# Antibody variants against an arginine-rich face of a DUF503 protein

An arginine projects from a helix at the heart of this site on the DUF503 domain-containing protein from Gammaproteobacteria. Around it lie further arginines, a glutamate and a small nonpolar patch. Variants of an antibody Fv directed at this surface were compared one substitution at a time with the template, meaning the best design up to that point.

Target sequence: MSDHTFCMTLLIIELLIPHAQSLKDKRSGLRGLKDRIRSRFNASVAEVGYQDKWQRSVLAVSLVSSDKRQLESNVARIRRLCAEATDLEIVSIAQEWL

Starting Fv: VH: QVQLVQSGAEVKKPGASVKVSCKGSGYTSISHFKHWVRQAPGQRLEWIGEISPRLGYTRYNQKFKGRVTLTVDISASTAYMELSSLRSEDTAVYYCARLDSEIGSLDIWGQGTLVTVSS VL: DVVMTQSPLSLPVTPGEPASISCRSSQSLLDSGGYNLLNWYLQKPGQSPQLLIYGASNRASGVPDRFSGSGSGTDFTLKISRVEAEDVGVYYCMQAVQVPDTFGQGTKVEIK

Structure prediction before any mutation:
């Protein structure tokens, strides 16, 4: 099927929730960011690290499109959103093409 | 109140470099991407690039790749744009602007810095 | 790059009259959440640009309600219901869906 083209990219976002004092606090602190990424970018988002730690998390974000430039722009928009998340500390945002 | 205050006008010769500063105040300046946009006389606005002080991330318009460098001094709440190998067509007003990611828009702009490139 | 095309490029108006400016993009400006990444700016004479409309239809803080934006996808309109002397300047549409961000040519609104 030579007319099926797509690009996939994965973001790995490591962050801290410095004021969380329970797992409930952590989940509340992350929910807004996860929901915004999911709804604005039609992305799949999952917590993939430190699930048992209340002040750390790793989020995986996957995106797919037929247009690589669209994915690059969406990744840029996700970075901008993360930079403004003042109740979280962004440790790193790594990107992989798949 | 949120402000972006830019450095003053510059006159440069072809082949030189210019570095324009953009100092933010009134908000947590490290959290917002700073964008740079220029406007040559009588022409449309042209996007140059963006930088995040918090993330250490930059992205450039390919038109300027290799000639533009965006940097920040976090302790001074100041972003910088350096453009090298200046040509006469680089004569323009250079603006910095703050991105608000919730609205996806450049909501606060600096006053602009005129850079004139002449022999 | 996404090409942004404005019309008209020059718009002389009589104070109190309505004005309408068109902006078209070479590709859709909708994100996957259904938002149009289309902004309108006004650059008054001798000033830096100021945000008027974001998301195609939302007025920025402090913008009078005589300004309204509409449209979706590739076709957008900025309307001024009654032009005032302070509304003179160049109006730009800008897309933020794909890097590099790109602007229209501008529409110069001036009092006739």
């Amino acid at each position: 099927m030579s007319d099926h083209t797509f690009c996939m990219t994965l973001l790995i976002i490591e962050l801290l929730i410095p004021h969380a004092q329970s797992l409930k606090d952590k989940r509340s602190g992350l929910r807004g960011l996860k929901d915004r990424i999911r709804s604005r970018f039609n992305a799949s988002v999952a917590e993939v690290g430190y699930q048992d730690k209340w002040q750390r998390s790793v989020l995986a974000v996957s995106l797919v499109s037929s247009d690589k430039r669209q994915l690059e722009s969406n990744v840029a928009r996700i970075r901008r959103l993360c930079a403004e998340a003042t109740d979280l500390e962004i440790v790193s945002i790594a990107q992989e093409w798949l | 109140q949120v402000q972006l205050v830019q450095s003053g006008a510059e006159v440069k010769k072809p082949g030189a470099s210019v570095k324009v500063s953009c100092k933010g105040s009134g908000y947590t300046s490290i959290s917002h991407f700073k964008h740079w946009v220029r406007q040559a006389p009588g022409q449309r606005l042209e996007w140059i690039g963006e930088i995040s002080p918090r993330l250490g991330y930059t992205r450039y318009n390919q038109k300027f790749k290799g000639r533009v460098t965006l940097t920040v001094d976090i302790s001074a709440s100041t972003a910088y744009m350096e453009l090298s190998s200046l040509r006469s067509e680089d004569t323009a007003v250079y603006y910095c602007a703050r991105l608000d990611s919730e609205i996806g828009s450049l909501d606060i702009w600096g006053q602009g810095t005129l850079v004139t490139v002449s022999s | 790059d996404v090409v942004m095309t404005q019309s008209p490029l020059s718009l002389p108006v009589t104070p109190g009259e309505p004005a309408s400016i068109s902006c078209r993009s070479s590709q859709s400006l909708l994100d996957s959440g259904g938002y149009n990444l289309l902004n309108w700016y006004l650059q008054k004479p001798g000033q830096s640009p100021q945000l008027l409309i974001y998301g195609a239809s939302n007025r920025a803080s402090g913008v009078p309600d005589r300004f309204s934006g509409s449209g979706s996808g590739t076709d957008f309109t900025l309307k001024i219901s009654r032009v005032e002397a302070e509304d003179v300047g160049v109006y730009y549409c800008m897309q933020a869906v794909q890097v590099p961000d790109t602007f229209g040519q501008g529409t110069k609104v001036e009092i006739k």

All structures and effects on binding were computational judgments from a predictive model, and none was measured. Residues are numbered sequentially along each chain, without an antibody numbering scheme.

In the starting model, the heavy-chain loops covered the target helix from R79 to E84 and the segment that follows it, and also reached target R36 and R40. The light chain lay over target R69, S73 and R77 and the stretch from R40 to N42.

## 1. Heavy-chain F33L

With F33L in CDR-H1, predicted binding was far weaker. The phenylalanine had rested against target R79, R80 and A83, whereas the leucine variant could not be placed reliably. A flat ring probably covers the arginine stems and the alanine methyl group better than a branched side chain can. The starting design remained the template.

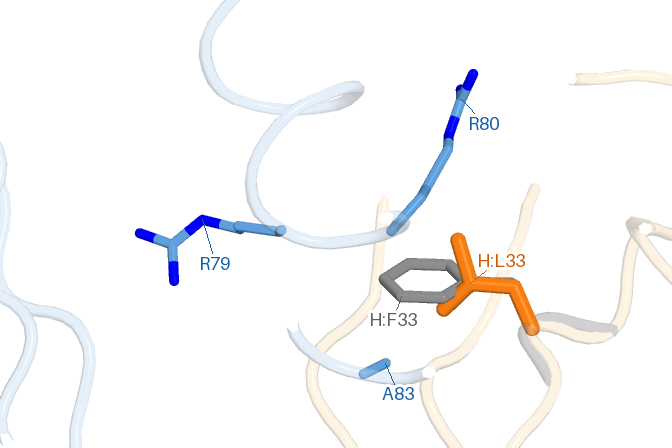
Heavy-chain F33L laid onto the earlier design's pose, with the old side chain in gray, the new one in orange and target R79, R80 and A83 in blue. Throughout, dashed lines are the polar contacts of just the one model drawn; the text counts only contacts that most of the models share.

## 2. Heavy-chain F33H

The F33H variant was also predicted to bind far worse and was dropped. No dependable complex emerged to show histidine taking over the packing on target R79, R80 and A83. Histidine is smaller and more polar than phenylalanine, so a ring alone apparently was not enough.

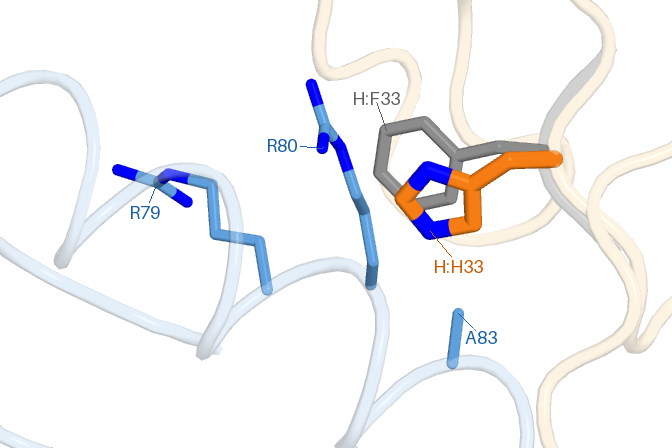
Heavy-chain F33H overlaid on the earlier pose, beside target R79, R80 and A83.

## 3. Light-chain V97F

V97F in CDR-L3 was predicted to improve binding, and this variant became the template. Valine had only grazed target S73, while phenylalanine lay against target Q70, suggesting that the larger side chain bridged a gap. The gain came despite losses elsewhere: the backbones of heavy-chain S101 and light-chain G33 no longer hydrogen-bonded to target R40, and light-chain D31 stopped packing against target R77.

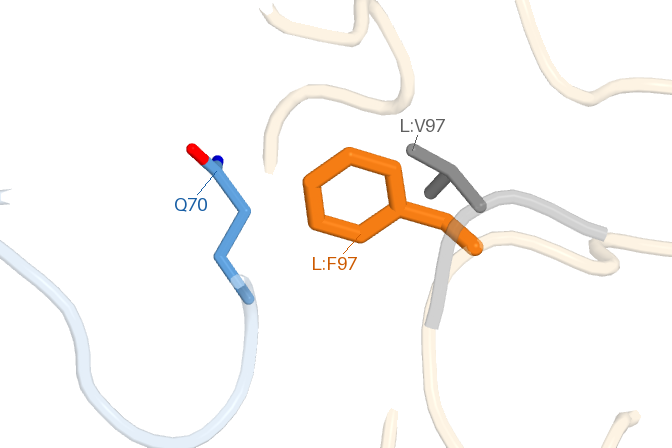
Light-chain V97F next to target Q70.

## 4. Heavy-chain E50L

E50L in CDR-H2 was expected to hurt binding severely. The glutamate had formed a salt bridge with target R80, and with leucine the Fv's position became uncertain. The substitution probably left that arginine without a counter-charge amid the nonpolar heavy-chain F33 and L99. E50 was kept.

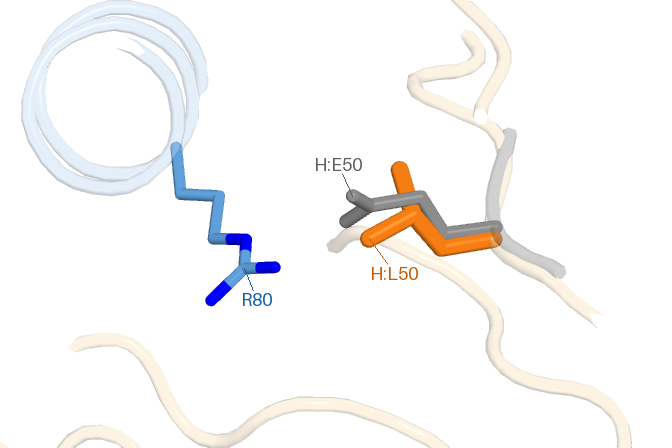
Heavy-chain E50L superimposed on the earlier pose, with target R80.

## 5. Heavy-chain L55G

The variant carrying L55G in CDR-H2 was predicted to bind much more weakly and was set aside. Leucine had nestled against target R79, A83 and I90, but the glycine variant gave no trustworthy arrangement. Removing the side chain would uncover this largely nonpolar patch and might also loosen the loop.

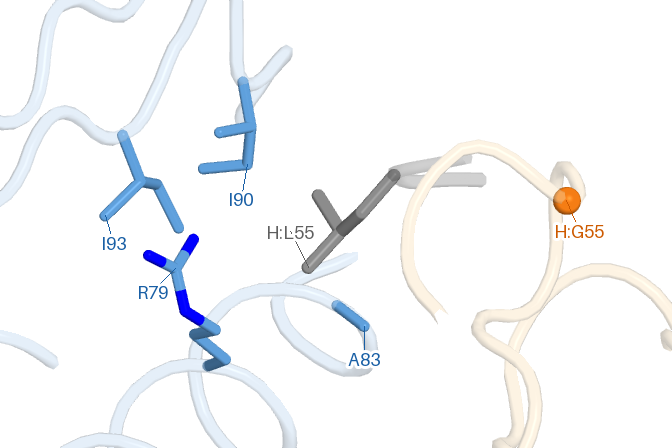
Heavy-chain L55G laid onto the earlier pose, with target R79, A83, I90 and I93.

## 6. Heavy-chain S101T

S101T in CDR-H3 was predicted to impair binding. Serine had packed against target R80 and E84 and hydrogen-bonded to E84 through both backbone and side chain. Threonine retained only the packing on E84, perhaps because its extra methyl group disturbed a close fit. New light-chain contacts, including a salt bridge from D31 to target R40, did not compensate, and the template stood.

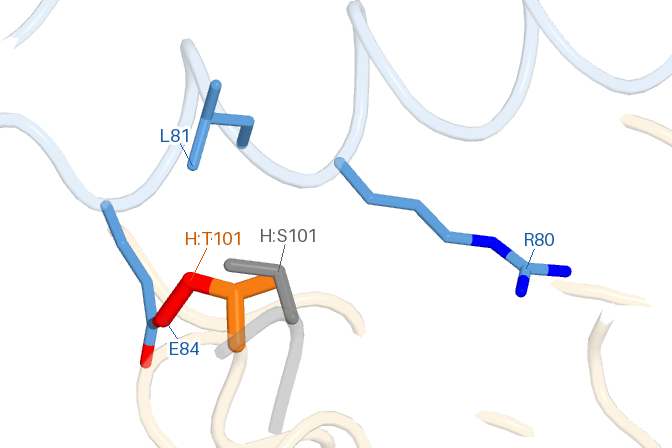
Heavy-chain S101T among target R80, L81 and E84.

## 7. Heavy-chain S101M

Predicted binding was weaker with S101M as well, so serine stayed. Methionine touched target E84 and T86 but gave up the hydrogen bonds to E84 and the contact with target R80. Heavy-chain H32 also lost its packing on E84, while CDR-L1 gained contacts with target S39 and R40. Taken with threonine, this suggested a snug position suited to a small hydrogen-bonding residue.

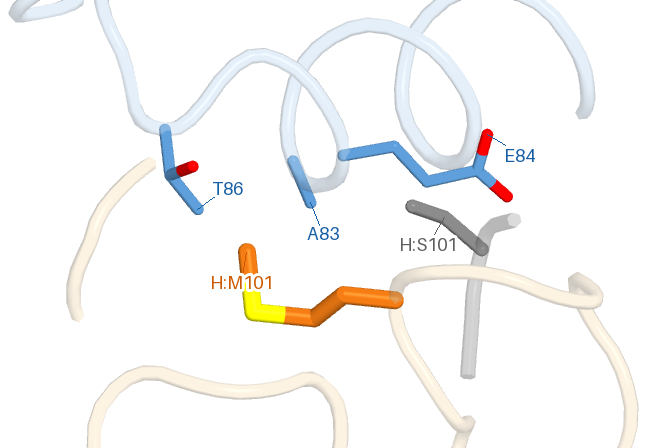
Heavy-chain S101M with target A83, E84 and T86, the old binder laid onto the new pose.

## 8. Heavy-chain L55F

The L55F variant was predicted to bind worse and was not carried forward. Like leucine, phenylalanine contacted target A83 and I90, but it exchanged target R79 for I93. Neighboring heavy-chain R54 lost its hydrogen bond to the backbone of target A85, although heavy-chain S101 regained its bond to target R40. The ring may have been too bulky, though it cost less than removing the side chain had.

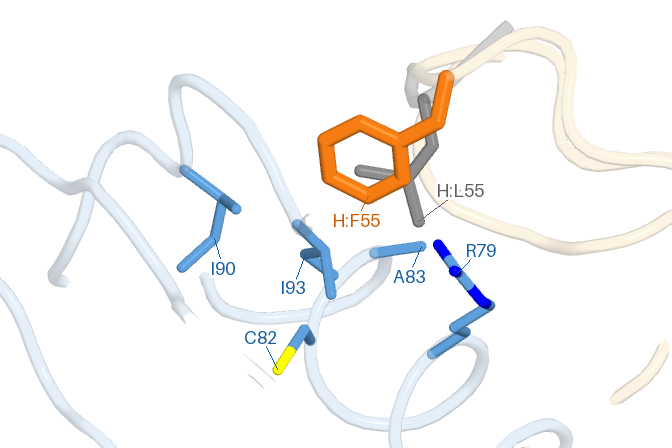
Heavy-chain L55F with target R79, C82, A83, I90 and I93.

## 9. Heavy-chain F33V

F33V was predicted to impair binding greatly, and the template was unchanged. The packing on target R79, R80 and A83 gave way to a complex too uncertain to interpret. Valine, leucine and histidine all lack phenylalanine's broad nonpolar face, which may explain their shared outcome.

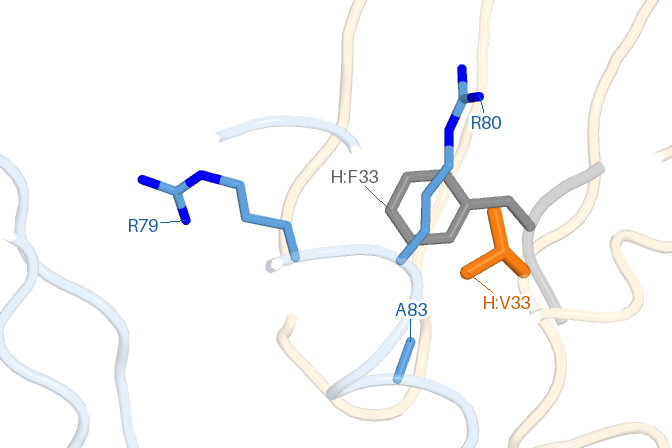
Heavy-chain F33V facing target R79, R80 and A83.

## 10. Heavy-chain R54Y

With R54Y in CDR-H2, the Fv was predicted to bind far more weakly. Arginine had leaned on target A83 and hydrogen-bonded to the backbone of target C82, A83, A85 and L88. Such exposed carbonyls at the end of a helix suit a flexible, positive donor. The tyrosine variant had no reliable placement, possibly because its rigid ring fitted poorly there. R54 was retained.

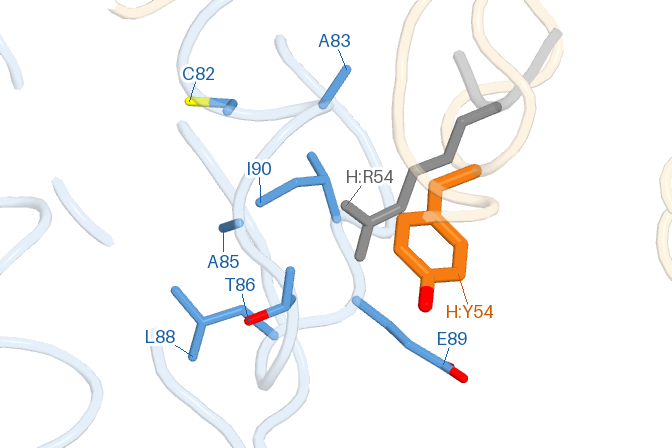
Heavy-chain R54Y near target C82, A83, A85, T86, L88, E89 and I90.

## 11. Heavy-chain Y57H

Y57H in CDR-H2 left predicted binding about the same. Histidine lay against target R79 as tyrosine had, and the backbone of heavy-chain S101 recovered its hydrogen bond to target R40. Either ring seemed adequate for this contact, and the template kept tyrosine.

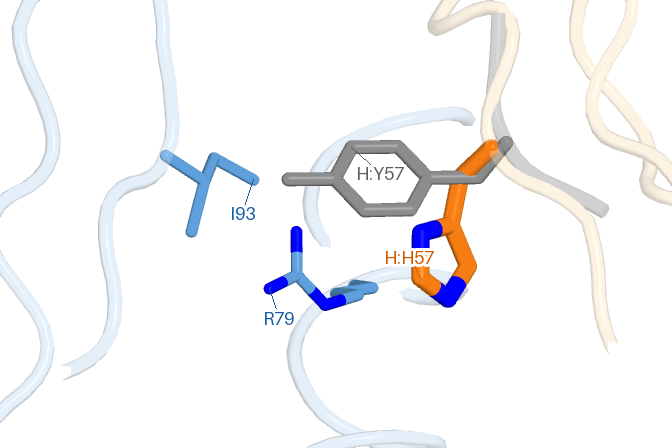
Heavy-chain Y57H beside target R79 and I93.

## 12. Light-chain S32I

S32I in CDR-L1 was expected neither to help nor to hurt appreciably. Serine and isoleucine each rested on target N42, so the added nonpolar bulk apparently found nothing further to engage on this polar loop. The substitution was not adopted.

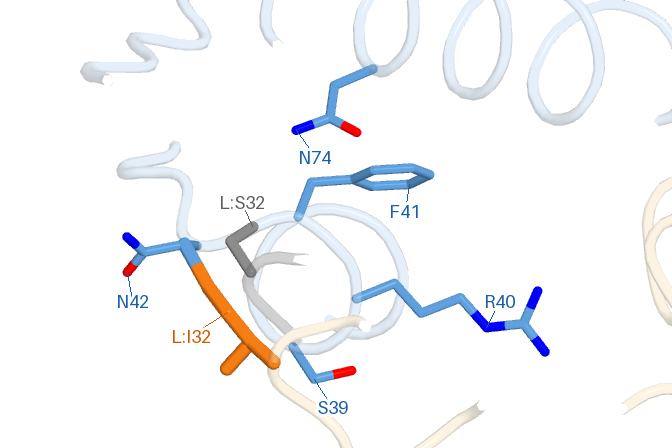
Light-chain S32I with target S39, R40, F41, N42 and N74.

## 13. Heavy-chain G104D

The variant with G104D in CDR-H3 was predicted to bind more tightly. Glycine had made no consistent contact, whereas aspartate formed salt bridges with target R40 and R77. The backbone hydrogen bond from heavy-chain S101 to target R40 also returned. A carboxylate between these arginines plausibly offset their concentrated positive charge. G104D joined light-chain V97F in the template.

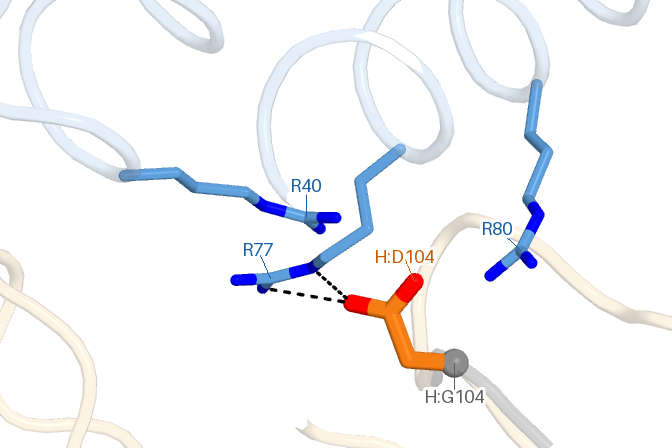
Heavy-chain G104D among target R40, R77 and R80.

## 14. Light-chain S32D

Predicted binding was stronger with S32D, which was added to the template. Serine had by now been hydrogen-bonding to the backbone of target F41. Aspartate instead hydrogen-bonded to target N74 and engaged target Q70 through packing and a backbone hydrogen bond. It formed no salt bridge, so its advantage may lie in polar contacts that serine did not reach and an isoleucine side chain could not offer.

Other contacts shifted too. Target R69 gained packing from light-chain F97 and a hydrogen bond from light-chain Q98, while losing its bond to the light-chain V99 backbone. Heavy-chain R59 lost its salt bridge with target E72 and came near the like-charged target R80.

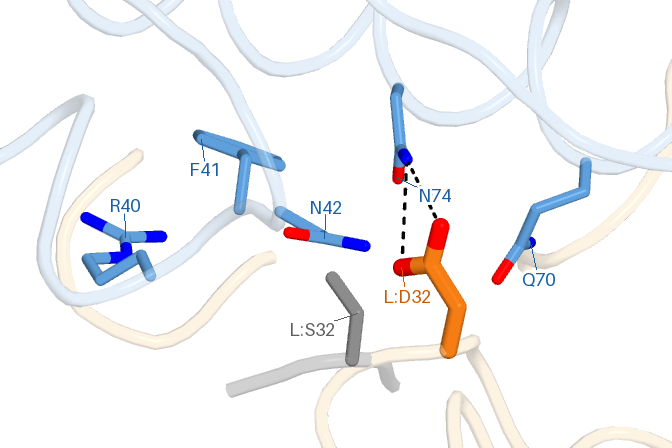
Light-chain S32D with target R40, F41, N42, Q70 and N74.

## 15. Heavy-chain R54L

The R54L variant was predicted to bind about as well as the template, which was left as it was. Leucine only brushed target A83 and made none of arginine's hydrogen bonds to the target backbone. The contacts did not explain why this cost so little. Tyrosine had been tried on an earlier template, so its much poorer result could reflect either its shape or that different background.

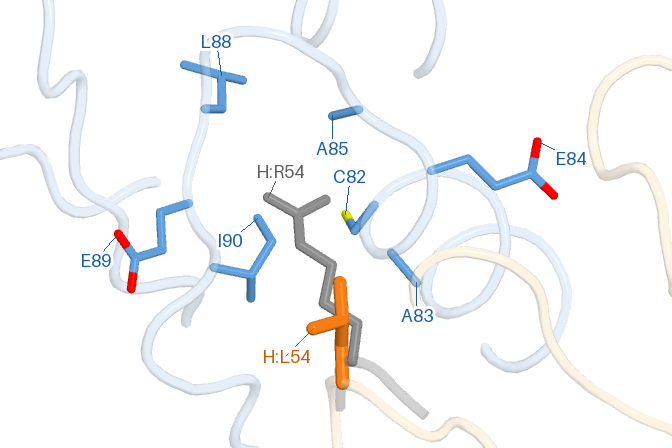
Heavy-chain R54L near target C82, A83, E84, A85, L88, E89 and I90.

## 16. Heavy-chain R54K

R54K made little difference to predicted binding, and arginine was kept. Lysine preserved the positive charge, the packing on target A83 and the hydrogen bonds to the backbone of target A83 and A85, but not those to C82 and L88. As with leucine, the result implied that this template did not depend on arginine's full network.

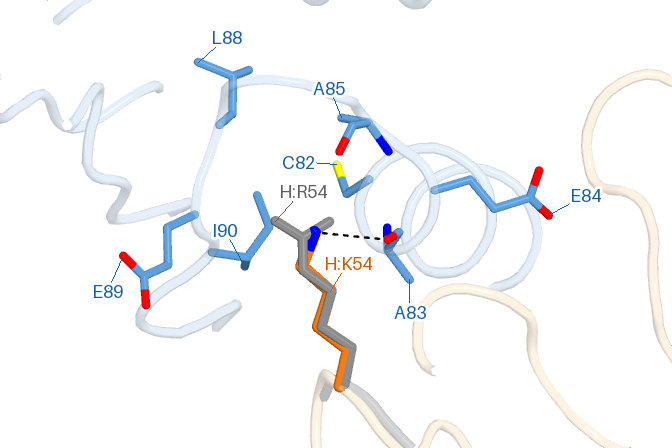
Heavy-chain R54K alongside target C82, A83, E84, A85, L88, E89 and I90.

## The best design

The top-ranked design combined light-chain V97F and S32D with heavy-chain G104D. It was predicted to bind far better than the starting Fv, and its interface was modelled with confidence.

Its sequence: VH: QVQLVQSGAEVKKPGASVKVSCKGSGYTSISHFKHWVRQAPGQRLEWIGEISPRLGYTRYNQKFKGRVTLTVDISASTAYMELSSLRSEDTAVYYCARLDSEIDSLDIWGQGTLVTVSS VL: DVVMTQSPLSLPVTPGEPASISCRSSQSLLDDGGYNLLNWYLQKPGQSPQLLIYGASNRASGVPDRFSGSGSGTDFTLKISRVEAEDVGVYYCMQAFQVPDTFGQGTKVEIK

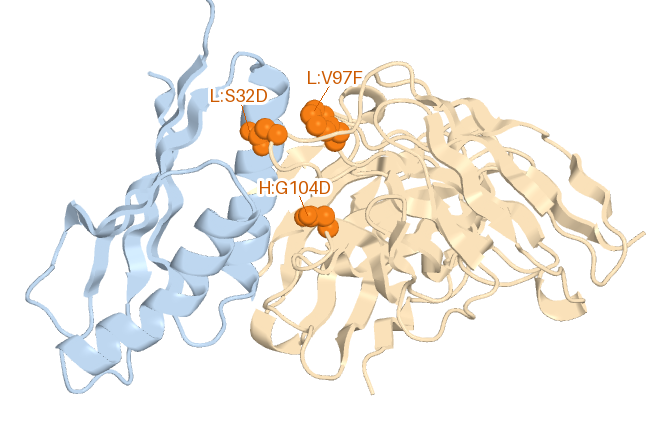
The whole final complex, with the target in pale blue, the binder in pale orange and the side chains that differ from the start as orange spheres.

## What this target wants from a binder

The predictions favored a heavy-chain core gripping the target helix around R80. It comprised phenylalanine at 33 across target R79, R80 and A83, glutamate at 50 paired with target R80, leucine at 55 on the patch around target A83 and I90, and serine at 101 hydrogen-bonded to target E84.

Around that core, they favored acidic side chains facing the target's arginines. Heavy-chain D104 paired with target R40 and R77, complementing heavy-chain E102 and light-chain D31, which made salt bridges but were never varied. Toward target R69, Q70 and N74, the preferred light-chain residues were a large aromatic at 97 and a hydrogen-bonding aspartate at 32.

There was some latitude at heavy-chain 57, which accepted histidine, and at heavy-chain 54, which accepted lysine or leucine in the best design. On the heavy chain, the predictions argued against a smaller or more polar residue at 33, a nonpolar replacement for the charge at 50, glycine or a bulky ring at 55, added bulk at 101 and, in the one background tested, tyrosine at 54.